Biochemist: Our target is a STAS/SEC14 domain-containing protein from an unclassified Rhodoferax, possibly just one domain of it.

Target sequence: MPGSHSTDDFADGRYRPHGRLEVHVEENICIYRAEGPFNLEAILALGKARRAIVEEWGDRGPASATIVQFYTSMLMSQDALDAYTMGMQMHLTKTKPNVAVAWVVAPTVEGRSIMLRHFEKIFASLNVPWKSFERLDEASAWVQSKVDAALRP

Starting minibinder, 63 residues: MLSEELKKMMKIADENWDAFSDFILENRKLFSKVAKASKKDPEEFYKALEKFLKAFFEYLENQ

The two are predicted to dock like this:
Amino acid sequence: MPGSHSTDDFADGRYRPHGRLEVHVEENICIYRAEGPFNLEAILALGKARRAIVEEWGDRGPASATIVQFYTSMLMSQDALDAYTMGMQMHLTKTKPNVAVAWVVAPTVEGRSIMLRHFEKIFASLNVPWKSFERLDEASAWVQSKVDAALRP
Amino acid sequence: MLSEELKKMMKIADENWDAFSDFILENRKLFSKVAKASKKDPEEFYKALEKFLKAFFEYLENQ
Repeated sequence: MPGSHSTDDFADGRYRPHGRLEVHVEENICIYRAEGPFNLEAILALGKARRAIVEEWGDRGPASATIVQFYTSMLMSQDALDAYTMGMQMHLTKTKPNVAVAWVVAPTVEGRSIMLRHFEKIFASLNVPWKSFERLDEASAWVQSKVDAALRP
Repeated sequence: MLSEELKKMMKIADENWDAFSDFILENRKLFSKVAKASKKDPEEFYKALEKFLKAFFEYLENQ
């Protein structure tokens, strides 16, 4: 699919990412498919993929949003979690905040409860409008409502 | 202030993410200090992060 990126595309062979993330853009919504668990290498590769998306698509306007669909596991090692948090802070110095960030995590995803508690705090501290859902259709509806609200004159 | 200078350093690392990623992976023990500092308190975290970013800037100058 045109406009799709994977963390596999940014692995250098010396350092093996554990887990995989794929990302593509549909209009103003950036959609990730994320299959953990994730080590530091995977999170650093995600940073490369995100920057490639920004370079390719640029500013998606005032109503950009993100959906992340987690599969299998969402566990991160502590260094991966720290790198993710630091990477988000760095990325936000250059891009407009999303109007909505939705995480889709089915109850069967490993590490769900502990990681959602961690990320709730992280996204709150960064003033990122974040919410988790069990189902994609719930997340999509919520994201669309935020996008529609941001586009109202 | 120290937070404004740290913000500037973080922006430069973001602009050089590929090199920063390589630096982190080649210096895992040093990066681990940043991670450990985050468990103590915010001031220790910022001090550790600043030292790490200064080391990264030296790495960039020597490429």

What is the site like?

Structural biologist: It is helical, with the target's hydrophobic L40, L44, M86 and M90 lying among acidic E41, D79 and D82 and basic K48, R51 and K94. Every structure and outcome here is computed, with no affinity measurement behind it.

Biochemist: What does L2->F do, in the binder's opening loop?

Structural biologist: It is predicted to strengthen binding and becomes the current lead. Leucine has no steady partner, whereas the larger ring reaches target Q89, probably burying more surface.

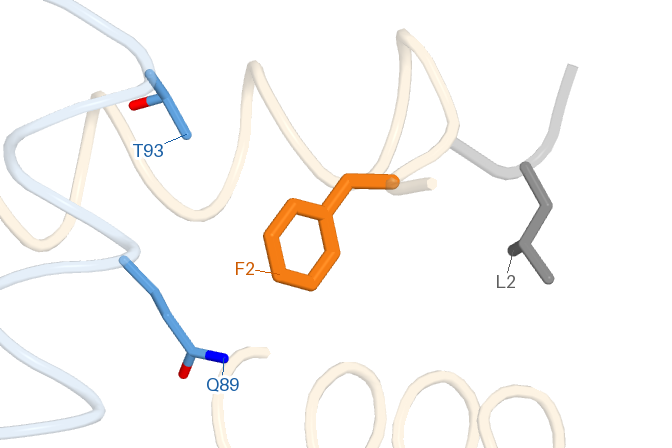
L2->F near target Q89 and T93, with the old side chain gray, the new one orange and target residues blue. Each close-up shows one of several predicted models, with close polar atoms joined by dashes; some don't hold up in repeat predictions, and the text doesn't count them.

Biochemist: How about L25->R + L53->A, in helices 2 and 4?

Structural biologist: The pair is predicted to destabilize the complex greatly. Arginine forms a salt bridge with target E41 but gives up target L40 and L44, alanine loses a faint contact with target M90, and the pose shifts. Lost hydrophobic contact may outweigh the new bridge.

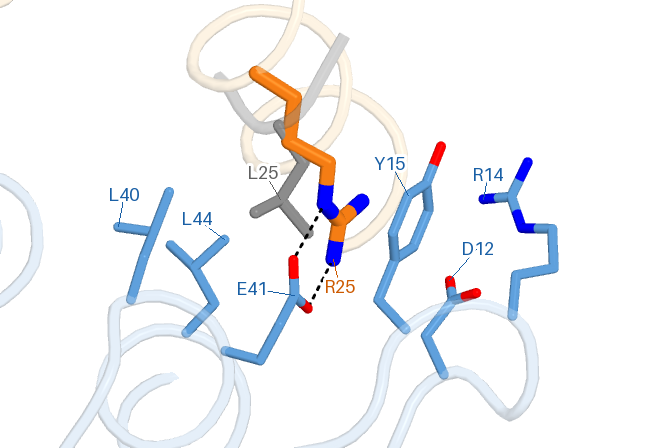
L25->R with target Y15, L40, E41 and L44.

Biochemist: And F2->N?

Structural biologist: That swap is predicted to weaken binding. The small, polar asparagine loses the ring's contact with target Q89.

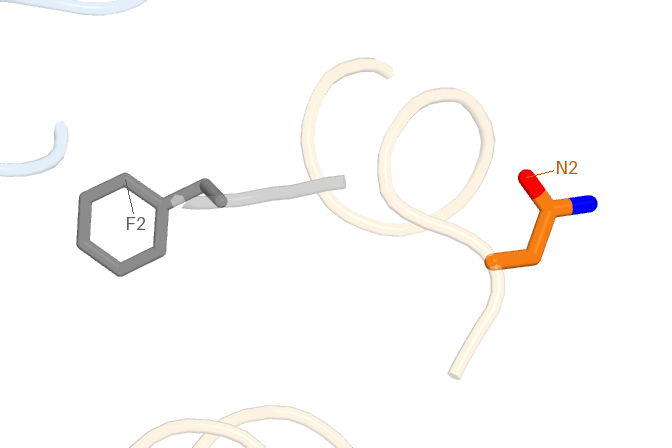
F2->N, with no target residue close enough to draw.

Biochemist: What happens with A35->E, in helix 3?

Structural biologist: Binding is predicted to weaken sharply. Alanine sits against target D82, so glutamate brings two negative charges together, where they probably repel. Binder V34 also loses target M86.

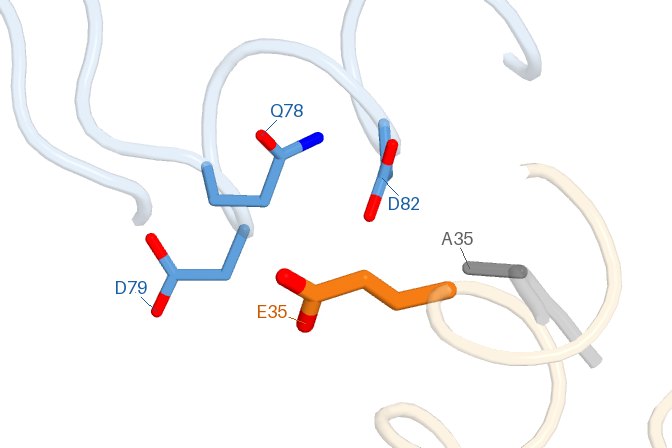
A35->E beside target Q78, D79 and D82.

Biochemist: What about W17->Q + R28->K, in helices 2 and 3?

Structural biologist: This design is predicted to destabilize the complex severely, and no reliable pose emerges. In the current lead, tryptophan lies against target L44, G47, K48, R51 and G87 and hydrogen-bonds to the L44 backbone; the glycines probably make room for its broad ring. Arginine bridges target E41 and D79. Either swap could be responsible.

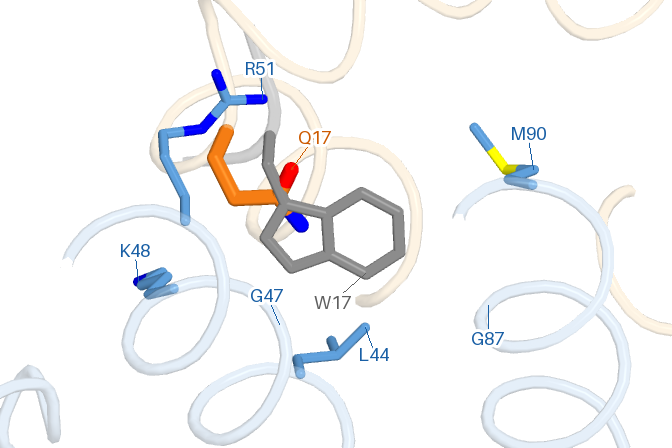
W17->Q amid target L44, G47, K48, R51, G87 and M90.

Biochemist: And L25->M?

Structural biologist: It is predicted to weaken binding. Both side chains touch target Y15, L40, E41 and L44, so the contacts don't explain the difference.

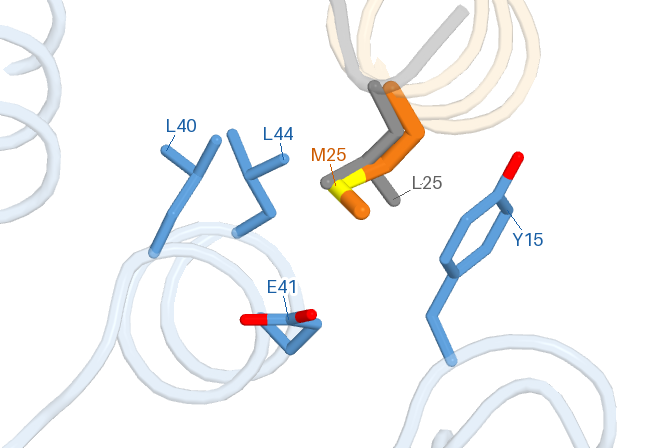
L25->M beside target Y15, L40, E41 and L44.

Biochemist: How does F20->G + R28->I fare?

Structural biologist: The complex is predicted to be greatly destabilized, with no dependable placement of the binder. Glycine removes a ring that covers target M86 and M90 and may loosen helix 2, while isoleucine cannot form arginine's salt bridges.

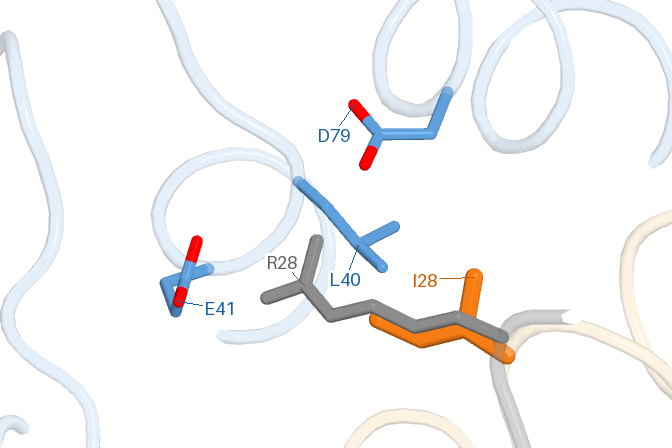
R28->I with target L40, E41 and D79.

Biochemist: What of L25->I + F31->W?

Structural biologist: Together they are predicted to weaken binding. In helix 3, tryptophan keeps target D82, A83 and M86, adding L40 and a hydrogen bond to the D79 backbone. But isoleucine loses target L40, and binder M10, V34 and F45 each lose a contact, which may offset the gains.

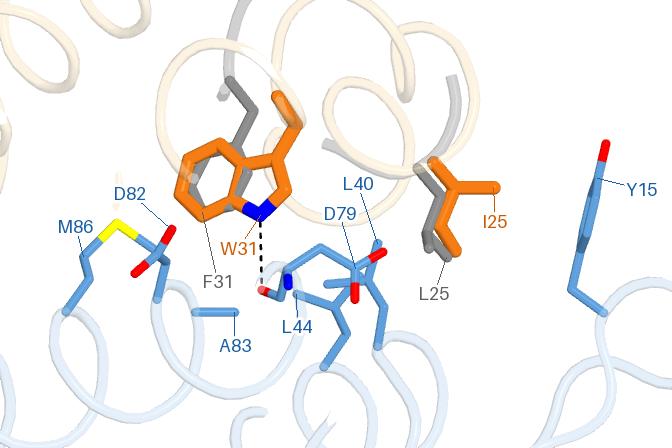
L25->I + F31->W among target L40, L44, D79, D82, A83 and M86.

Biochemist: And E26->W, in helix 2?

Structural biologist: It is predicted to destabilize the complex markedly. Glutamate's salt bridge with target R14 gives way to a ring that only grazes target R14 and Y15, apparently a poor exchange.

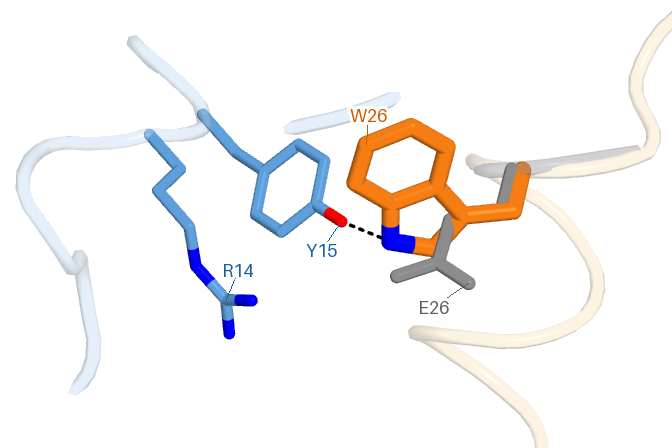
E26->W near target R14 and Y15.

Biochemist: What does D14->E + S38->R do, in helices 1 and 3?

Structural biologist: The pair is predicted to stabilize the complex and becomes the current lead. Glutamate, one carbon longer, keeps the salt bridge to target R51 and loses the one to K94, but reaches target M90 and hydrogen-bonds to H91's side chain and backbone. Where serine has no steady partner, arginine meets target T85 and hydrogen-bonds to Q89. Extra reach may help at either position.

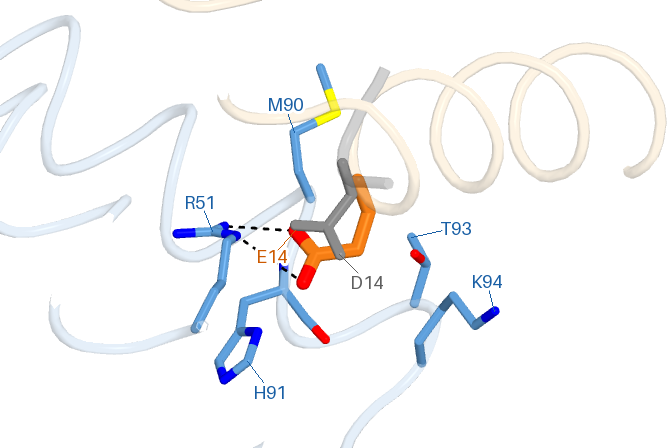
D14->E with target R51, M90, H91 and K94.

Biochemist: How about S21->A + R28->L + K39->Y + N62->K, across helices 2 to 4?

Structural biologist: These are predicted to weaken binding substantially. Leucine drops the salt bridges to target E41 and D79, the likeliest cause, though it isn't isolated. Alanine still touches target L44, tyrosine just brushes target Q78 and D82, and position 62 has no steady contact either way.

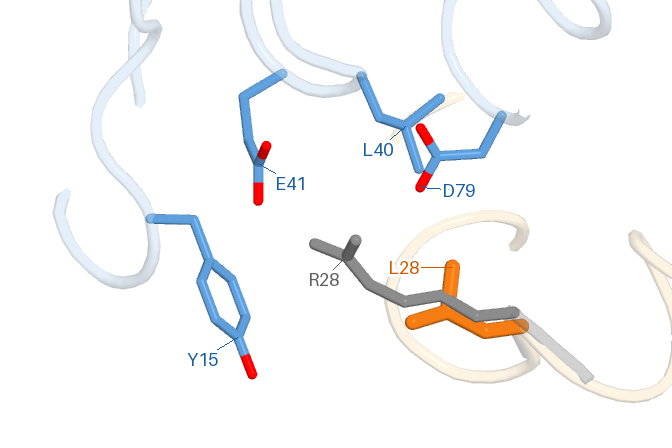
R28->L near target Y15, L40, E41 and D79.

Biochemist: And K11->Q + E15->D + F31->L + A35->S?

Structural biologist: This design is predicted to strengthen binding and takes over as the current lead. In helix 1, glutamine adds a hydrogen bond to the backbone of target T93, and aspartate keeps the bridge to target K94. Leucine retains phenylalanine's partners, while serine hydrogen-bonds to target D82. A small hydroxyl plausibly suits that acid, but no single swap can take the credit.

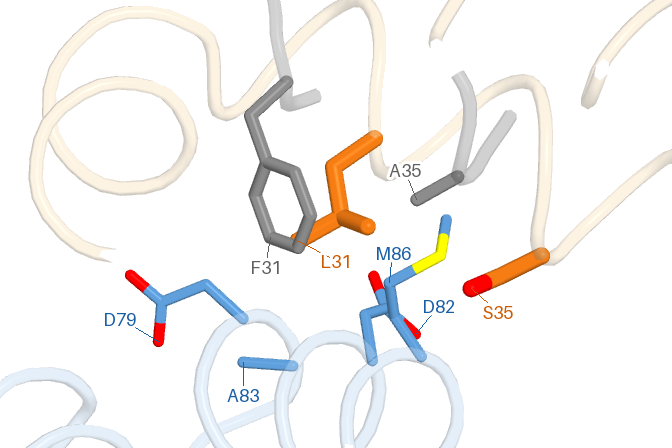
F31->L + A35->S beside target D79, D82, A83 and M86.

Biochemist: What happens with F2->L + E14->D + F20->M + I24->Y?

Structural biologist: They are predicted to destabilize the complex considerably. Leucine only skims target Q89, aspartate loses target R51, M90 and H91, and methionine loses target M86. Tyrosine in helix 2 gains target A83 and M86, seemingly too little compensation.

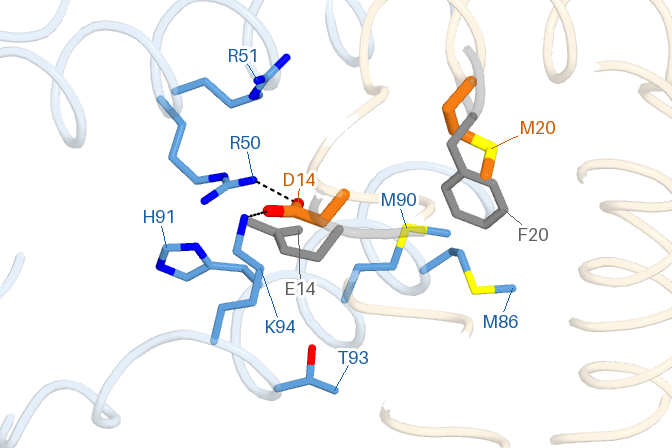
E14->D + F20->M with target R51, M86, M90, H91 and K94.

Biochemist: What about A13->S + D18->Q + R28->E + R38->K, across helices 1 to 3?

Structural biologist: Binding is predicted to weaken drastically, and the pose is too uncertain to show new contacts. In the current lead, A13 touches target M90, D18 grazes target K48, and R38 bonds to target Q89. Putting an acid at position 28, beside target E41 and D79, is a plausible culprit.

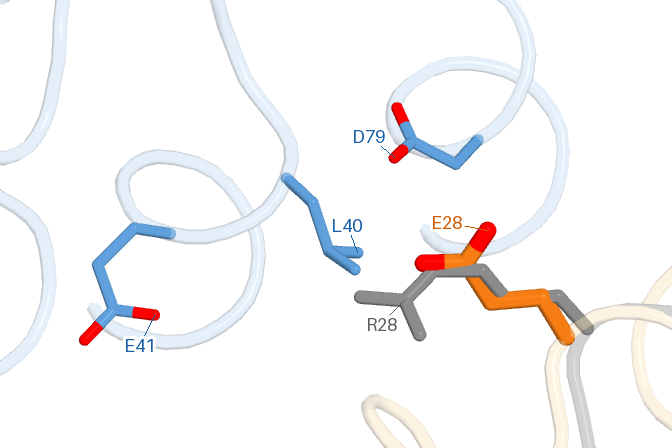
R28->E with target L40, E41 and D79.

Biochemist: And E14->S + D15->P?

Structural biologist: The pair is predicted to destabilize the complex severely. Serine keeps only target M90, losing the bonds to R51 and H91. Proline gives up the bridge to target K94 and may distort helix 1.

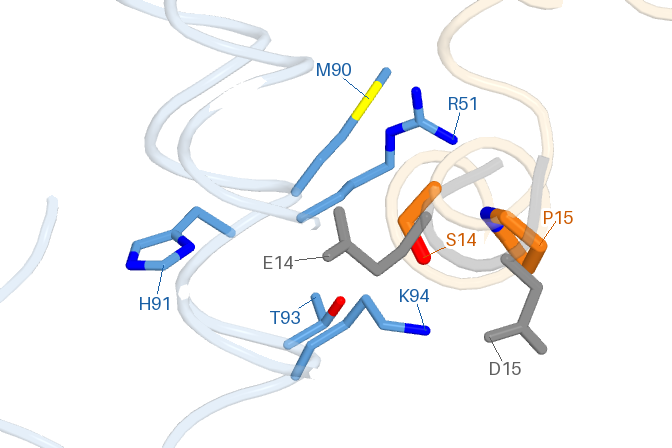
E14->S + D15->P near target R51, M90, H91 and K94.

Biochemist: How does F2->K fare?

Structural biologist: It is predicted to weaken binding greatly. Lysine finds no steady partner, and binder M10 also loses target Q89. A flexible, charged chain seems unable to replace the ring.

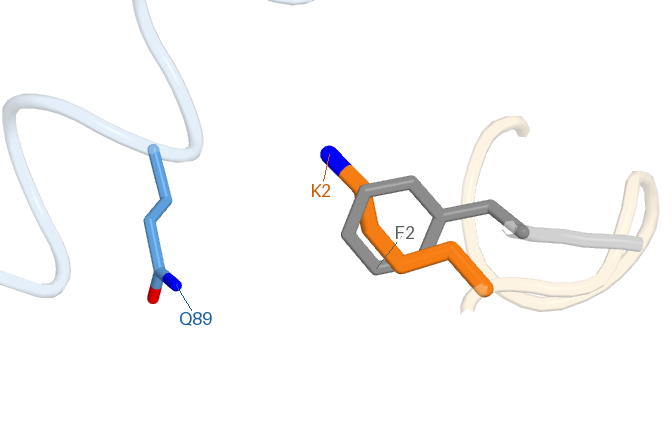
F2->K beside target Q89.

Biochemist: What about E14->Q + R28->N?

Structural biologist: These swaps are predicted to destabilize the complex sharply. Glutamine still touches target M90 and K94 but loses R51 and H91, while asparagine merely brushes target L40 and D79. Neutral amides cannot form salt bridges, which probably matters here.

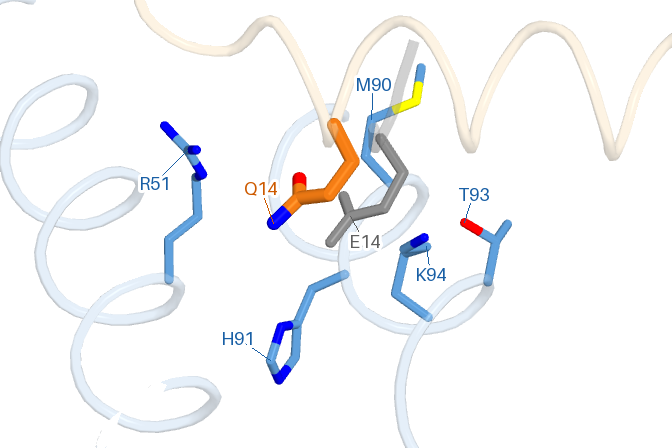
E14->Q with target R51, M90, H91 and K94.

Biochemist: Which design comes out best overall?

Structural biologist: The one carrying L2->F + K11->Q + D14->E + E15->D + F31->L + A35->S + S38->R. Together these are predicted to strengthen binding greatly over the start, with a confidently modelled interface.

Its sequence: MFSEELKKMMQIAEDNWDAFSDFILENRKLLSKVSKARKKDPEEFYKALEKFLKAFFEYLENQ

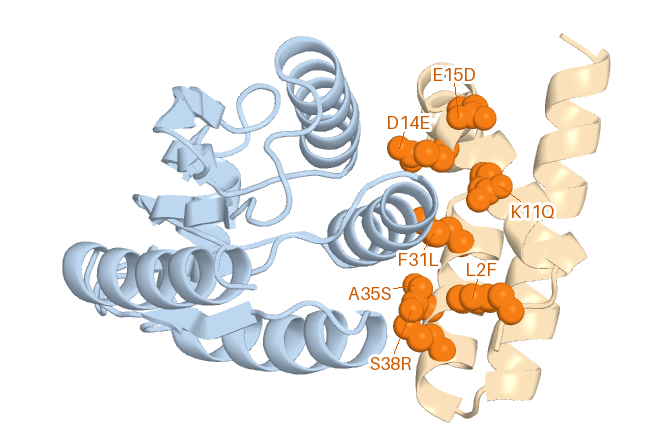
The final complex, with the target pale blue, the binder pale orange and side chains that differ from the start as orange spheres.

Biochemist: So what does this target want from a binder?

Structural biologist: The predictions favor a hydrophobic center: binder W17 against target L44 and the glycines, F20 over M86 and M90, L25 on L40 and L44, and L31 on A83 and M86. Leucine beats methionine at position 25, and phenylalanine beats leucine, asparagine and lysine at position 2.

Around that center, they favor matched polar partners: binder R28 between target E41 and D79, E14 reaching R51 and H91, Q11 and D15 at T93 and K94, S35 at D82, and R38 at Q89. Support for these, and for W17, F20 and L31, comes from combined swaps, so their individual contributions remain uncertain.

They argue against an acid facing target D82, tryptophan in place of binder E26, shortening or neutralizing binder E14, replacing binder R28, and stripping the rings from binder W17 and F20.